Designing a nanobody against an archaeal DUF5678 protein

The target is a DUF5678 domain-containing protein from a Thermoplasmata archaeon, possibly just one domain of it. The site combines several helices with exposed strands.

Target sequence: MEDELSLLKKFEEDTSWMAKNYKELQEKYAGKFIAILNKEIVGVNENVEDLIEDLKKKLTDDELSRTIIEYIPPKNLVLIL

Starting nanobody, numbered sequentially along the chain: QVQLVETGGGLVQAGGSLRLSCAASGSISSLSAMGWFRQAPGKEREFVATIWLSVDSTYYADSVKGRFTISRDNGKNMVYLQMHSLKPEDTAIYYCAAGERSTVLYPELWQYWGQGTQVTVSS

Here is the predicted structure of the unmutated complex.
Amino acid sequence: MEDELSLLKKFEEDTSWMAKNYKELQEKYAGKFIAILNKEIVGVNENVEDLIEDLKKKLTDDELSRTIIEYIPPKNLVLIL
Amino acid sequence: QVQLVETGGGLVQAGGSLRLSCAASGSISSLSAMGWFRQAPGKEREFVATIWLSVDSTYYADSVKGRFTISRDNGKNMVYLQMHSLKPEDTAIYYCAAGERSTVLYPELWQYWGQGTQVTVSS
């Protein structure tokens, strides 16, 4: 397993990547769960249990443990200003 | 900053039920998920359950699936862990956790933690 410090650094990098790209992610994946690892989308599913079970088949435990798993809410509410 | 306070722990006989509560306060609008972890004496803290707050989707450790239910009130400020069919191996300190981003397995990546509540299941 990677040590704790290295795992935290990679997680922070992916968190920053998600923040920088959030508008695009919301446009593409609204209403779905996404999985992010190493600045890439490694899974997409409407159901989080299915997403995680699919990830377990292709990621090591170490990779899965630091994978970001987030719901992307719809942005497209009509704003009444 | 987010503060988490667990309540509802106690002593219960095997086969019994217990409900834990976690009250969140502070900057809770930034949270994406809350969850429960547990730690038995001499063991590492282990994942129990997660709820994603904007959609109320849930995920459970295999050891508790079908017996435990994580839920929350309509706001983001109370999360519950309903435990049924309790076993002696469920004995642990139960911790509420919260994060602005989450993973489901590693406690070290969750940002905020409560102080824990003891659950003891006697045979």
């Amino acid at each position: 397993m990677e040590d704790e410090l290295s795992l935290l650094k990679k997680f922070e990098e992916d968190t920053s990547w998600m923040a920088k790209n959030y508008k695009e992610l919301q446009e593409k994946y609204a209403g779905k769960f996404i999985a992010i690892l190493n600045k890439e989308i490694v899974g997409v599913n409407e159901n989080v249990e299915d997403l995680i079970e699919d990830l377990k088949k292709k990621l090591t435990d170490d990779e899965l443990s630091r994978t970001i798993i987030e719901y992307i809410p719809p942005k497209n509410l009509v704003l009444i200003l | 900053q987010v503060q988490l306070v667990e309540t509802g722990g106690g002593l219960v006989q095997a086969g019994g039920s217990l409900r834990l509560s976690c009250a969140a306060s502070g900057s809770i609008s930034s949270l994406s998920a809350m969850g429960w972890f547990r730690q038995a004496p001499g063991k590492e803290r282990e994942f129990v359950a997660t709820i994603w707050l904007s959609v109320d989707s849930t995920y459970y450790a295999d050891s508790v699936k079908g017996r435990f239910t994580i839920s929350r009130d309509n706001g983001k400020n109370m999360v519950y862990l309903q435990m049924h069919s309790l076993k002696p191996e469920d004995t642990a300190i139960y911790y509420c956790a919260a994060g602005e981003r989450s993973t489901v397995l590693y406690p070290e990546l969750w940002q905020y933690w409560g102080q824990g509540t003891q659950v003891t299941v006697s045979s």

At the outset, the nanobody's CDR2 loop covers the target's F33, V48 and I69, while CDR3 pairs with the backbone of I69 and reaches across to L8, F11 and R66. Every structure and outcome here is computed rather than measured. Each candidate changes the nanobody and is compared with the current lead, initially the starting design.

What does S54→M do in CDR2?

Result: It scores above the starting design and becomes the current lead. Serine only grazes the target's Y71, whereas methionine lies against both Y71 and P73. The longer nonpolar side chain probably covers these rings better, outweighing a lost contact between the binder's V104 and the target's I52.

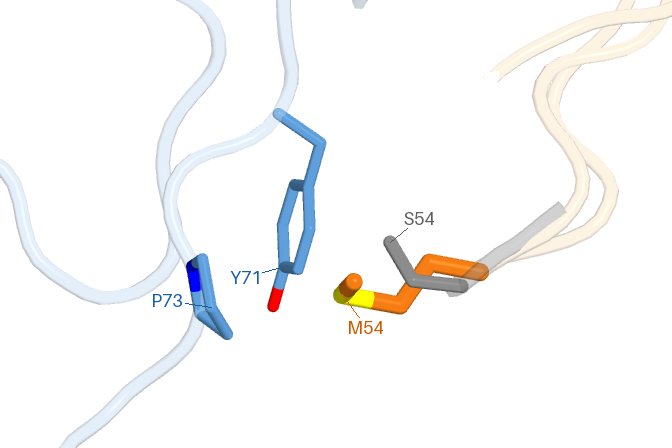
S54→M beside the target's Y71 and P73, with the old side chain gray, the new one orange and target residues blue. Each close-up shows one of several predicted models, with close polar atoms joined by dashes; the description keeps to bonds found in a majority of the models.

How does W52→R + S102→G fare?

Result: The modelled interaction gets much weaker, and no reliable pose emerges. W52 sits against the target's F33, V48 and I69, while S102 hydrogen-bonds to I69 and E70. Putting charge in a nonpolar patch and loosening a paired backbone could each be costly.

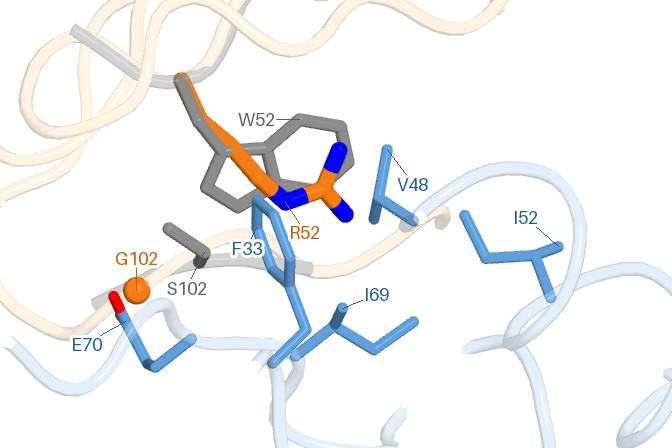
W52→R + S102→G laid onto the earlier pose, near the target's F33, V48, I52, I69 and E70.

What about S32→P + T103→R?

Result: This candidate scores below the current lead. Proline in CDR1 loses serine's hydrogen bond to the target's E70. Arginine gains a salt bridge to E70 and a backbone bond to I69, but abandons threonine's contact with F11. The new bonds apparently do not make up for the losses.

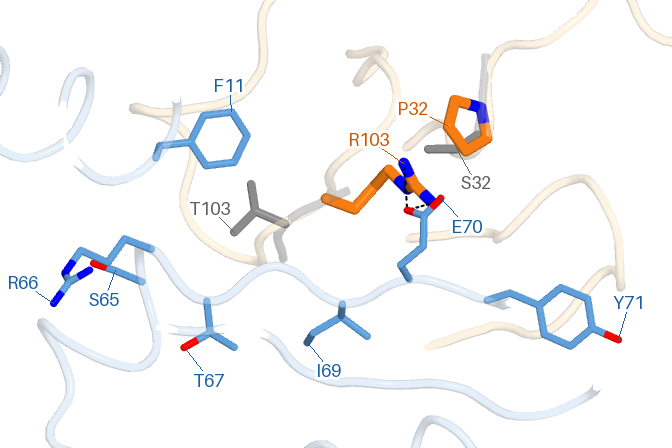
S32→P + T103→R near the target's F11, I69 and E70.

How does the interface take S57→I + S102→R?

Result: The pair is predicted to be very harmful, leaving no trustworthy pose. The two serines normally meet the target's strands, S57 at F33 and S102 at I69 and E70. Either larger replacement may crowd that surface.

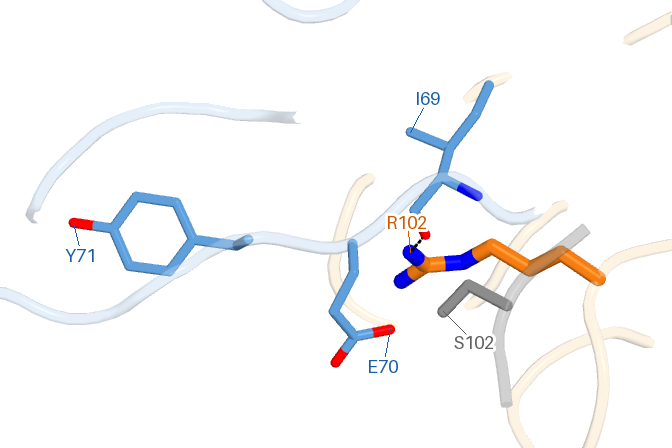
S102→R near the target's I69, E70 and Y71.

What happens with L105→F + E108→L in CDR3?

Result: The pair is predicted to stabilize the complex and is carried forward. Phenylalanine keeps leucine's contact with the target's L64 and also reaches I52. At 108, leucine still touches the target's E4 but removes a negative charge from beside it. Better packing, less repulsion or both could account for the gain.

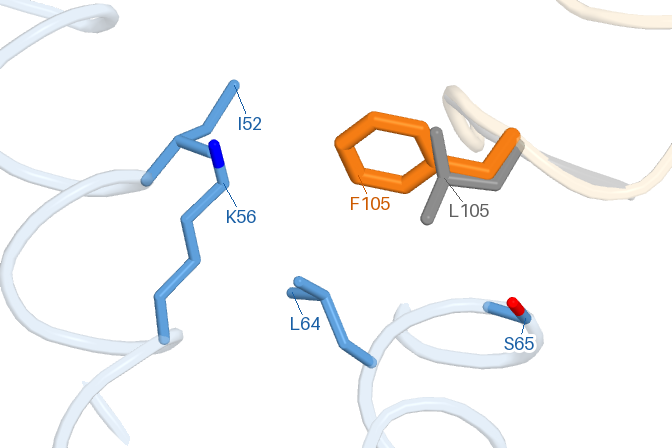
L105→F among the target's I52, K56, L64 and S65.

Does I28→L + L108→F make a difference?

Result: It scores about level with the current lead, which stays. L28 brushes the target's L81, where isoleucine has no steady contact, and F108 touches L8 as well as E4. These extra contacts seem to count for little.

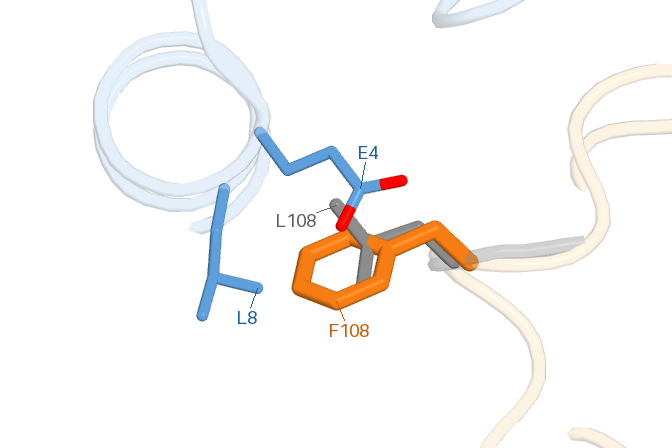
L108→F beside the target's E4 and L8.

And Q111→N?

Result: The change is predicted to be harmless, with no real gain, and is not kept. Neither amide holds a steady contact with the target. Elsewhere, the binder's R101 forms a salt bridge with the target's E70 and L108 reaches L8, to no evident benefit.

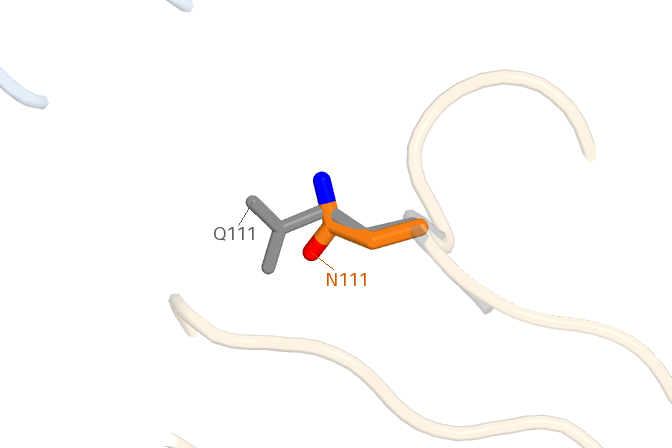
Q111→N, with no target residue close enough to draw.

What comes of S102→N + Y106→N?

Result: The modelled interaction gets stronger, making this the current lead. N102 preserves the backbone bonds to the target's I69 and E70, while N106 still meets S65 but gives up tyrosine's contact with L7. The binder's L109 now touches L7, and R101 settles against the target's M18 and I68. The loop may seat better overall, though neither change can be credited alone.

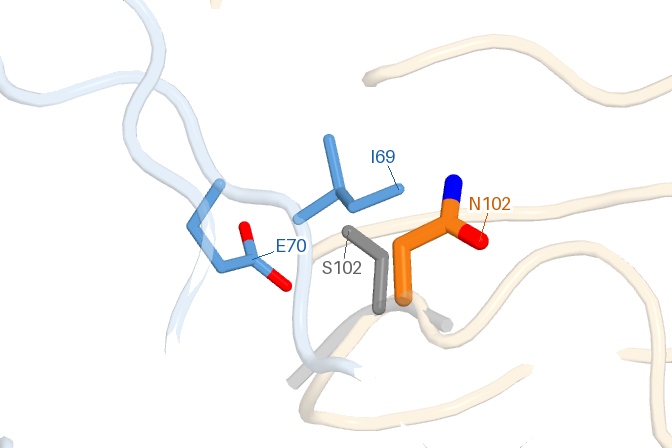
S102→N beside the target's I69 and E70.

How about V55→W + N106→L?

Result: This candidate scores far below the current lead. L106 keeps the contact with the target's S65, but W55 trades F33 for L77 while staying on Y71. Despite some new contacts elsewhere, the binder's W52 loses both F33 and its bond to I69, and S32 loses E70. The bulky tryptophan may be unseating CDR2.

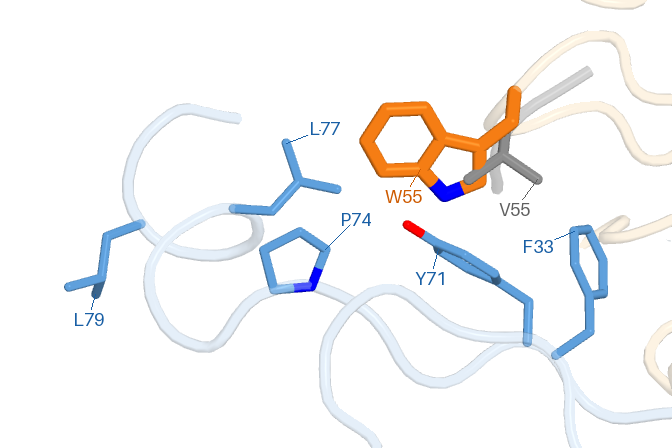
V55→W near the target's F33, Y71 and L77.

What does T103→Q do by itself?

Result: It is predicted to destabilize the complex. In the current lead, threonine nestles against the target's F11, T67 and I68, and glutamine retains only F11. A longer, unbranched side chain seems to fit this spot less well.

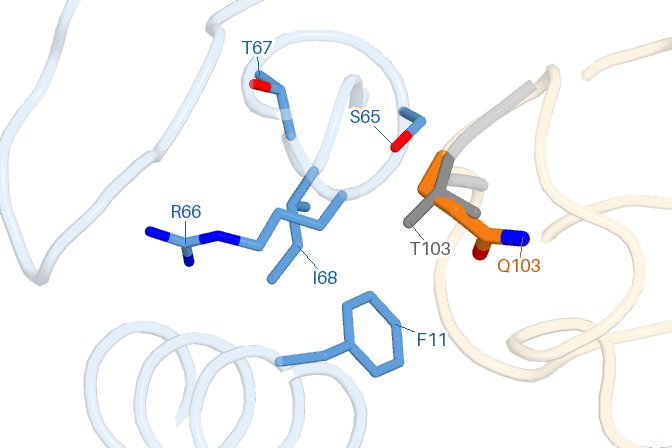
T103→Q near the target's F11, T67 and I68.

Where does L53→G + T58→I land?

Result: It scores far below the current lead. Position 53 has no steady target contact before or after, and 58 only skims the target's V48 either way. Yet the neighboring W52 and S57 both lose the target's F33, and S32 loses E70. The effect looks indirect, perhaps through the shape of CDR2.

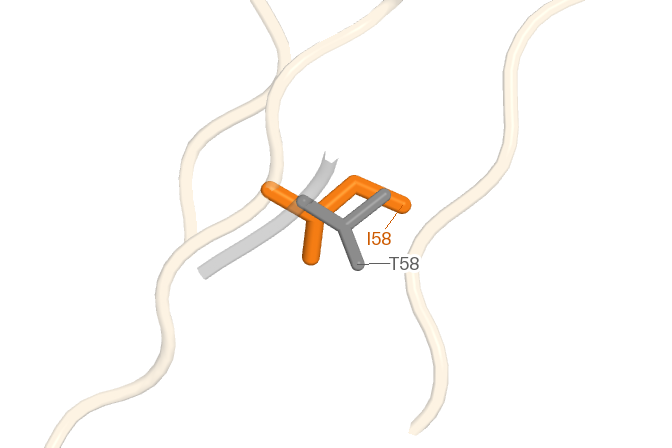
T58→I, with no target residue near enough to show.

What is the effect of R101→S + L109→F?

Result: The modelled interaction is essentially unchanged, so the current lead stands. Serine swaps arginine's contacts with the target's F11, M18, I68 and E70 for one with T15. Phenylalanine keeps the target's L7, F11 and R66 and adds L8 and S65. A loss and a gain may be cancelling.

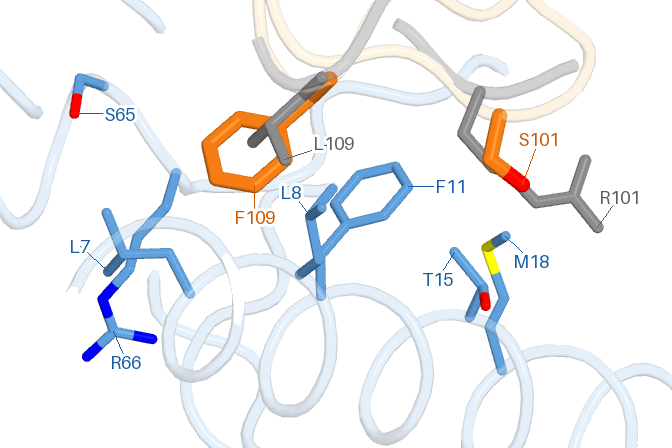
R101→S + L109→F near the target's L7, L8, F11, T15 and M18.

How does N106→G play out?

Result: It is predicted to destabilize the complex severely. The pose shifts, and position 106 leaves the target's S65 to barely reach E70. The binder's S32 and N102 lose their bonds to the target's E70, and L109 loses L7. Glycine's flexibility may let CDR3 slip out of shape.

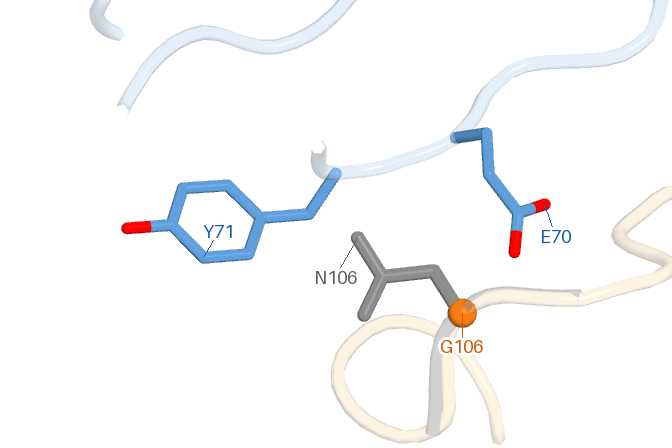
N106→G near the target's E70 and Y71, with the old binder laid onto the new pose.

What about T103→L + L108→F?

Result: The modelled interaction gets weaker. L103 makes a backbone bond to the target's I69 but loses F11, T67 and I68, and the binder's S32 loses E70. F108 adds the target's L7 and L8 to its E4 contact. Since F108 also appears in a neutral candidate, position 103 is the likelier cause.

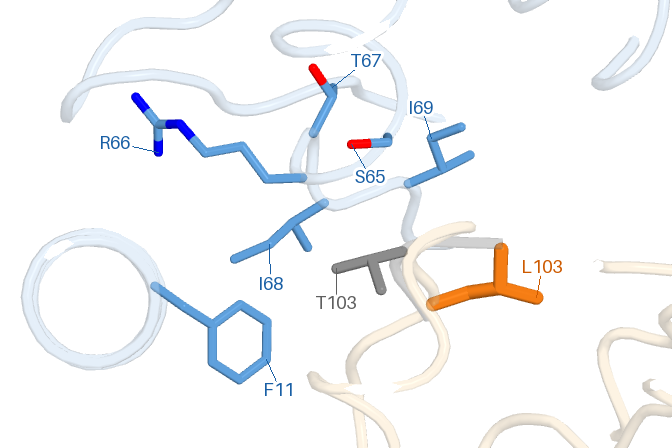
T103→L near the target's F11, T67, I68 and I69.

How does V55→W + T103→V compare?

Result: The pair is predicted to be very harmful. W55 keeps the target's F33 and Y71 this time, but V103 retains only F11, despite being shaped like threonine. The binder's R101 loses the target's M18 and I68, and S32 again loses E70. Both changes occur at positions altered in other weaker candidates, so the blame cannot be divided.

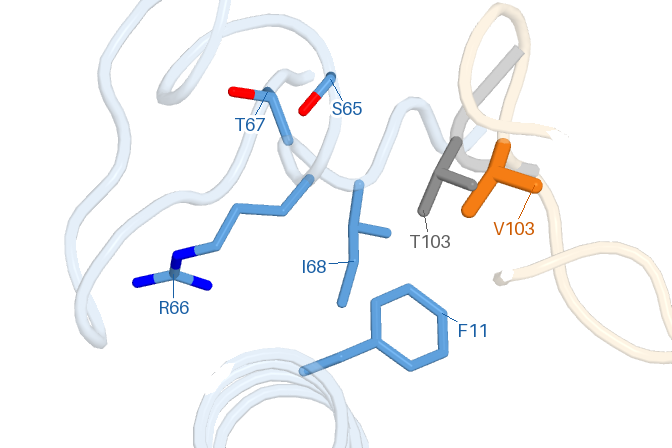
T103→V near the target's F11, T67 and I68.

What does L108→Y bring?

Result: It scores about the same and is not adopted. Tyrosine rests against the target's E4 just as leucine does, suggesting that this position tolerates various large, uncharged side chains.

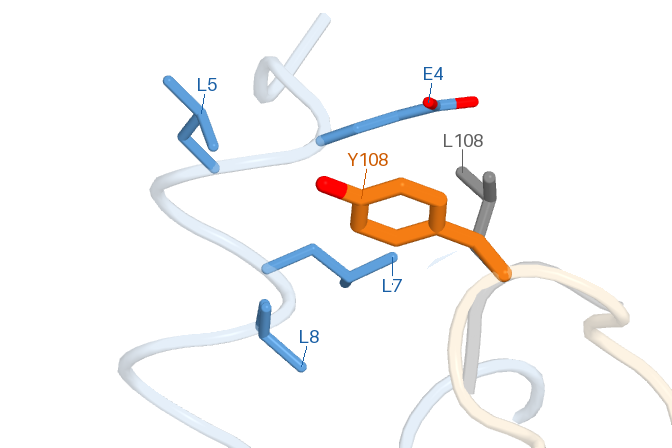
L108→Y near the target's E4, L5, L7 and L8.

And L109→K?

Result: The modelled interaction gets much weaker. Lysine keeps the target's F11 but loses L7 and R66, and the binder's R101 loses F11. A positive charge is probably unwelcome in this greasy patch, especially beside the target's R66.

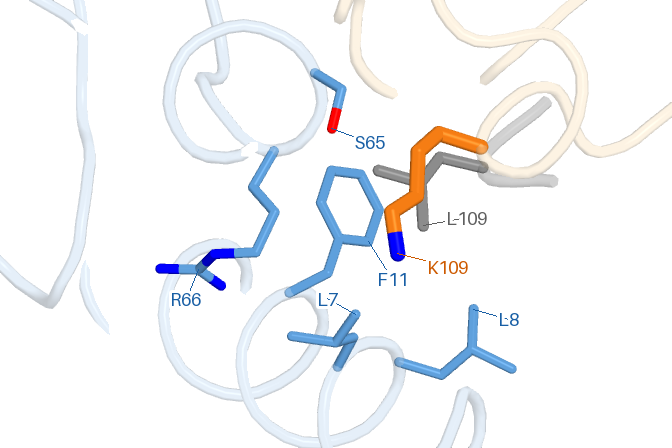
L109→K near the target's L7, F11 and R66.

The best design overall carries S54→M + S102→N + L105→F + Y106→N + E108→L. It scores far above the start, with a confidently predicted interface.

Final sequence: QVQLVETGGGLVQAGGSLRLSCAASGSISSLSAMGWFRQAPGKEREFVATIWLMVDSTYYADSVKGRFTISRDNGKNMVYLQMHSLKPEDTAIYYCAAGERNTVFNPLLWQYWGQGTQVTVSS

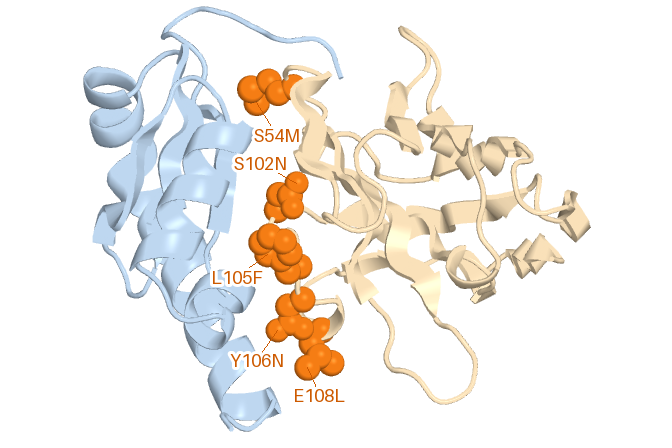
The final complex, with the target pale blue, the binder pale orange and side chains that differ from the start as orange spheres.

The predictions favor a binder that covers the target's nonpolar patches while bonding to its exposed strand. In CDR2, that means aromatic W52 over the target's F33, V48 and I69, compact V55 and S57 by F33, and a longer nonpolar residue such as M54 on Y71 and P73. The binder's Y59 hydrogen-bonds to the target's E53 and K56 throughout the path from start to finish, and S32 bonds to E70.

In CDR3, the predictions favor a small polar residue at 102, whose backbone pairs with the target's I69, and threonine at 103 against F11, T67 and I68. They also favor phenylalanine at 105 over the target's I52 and L64, asparagine at 106 by S65, an uncharged residue at 108 by E4, and a hydrophobic one at 109 against L7, F11 and R66.

The clearest things to avoid, each predicted to be harmful alone, are lysine at 109, glycine at 106 and glutamine at 103. Paired changes also argue for caution with other replacements at 103, arginine at 52, tryptophan at 55, glycine or arginine at 102, and disturbing CDR2 at 53 and 58.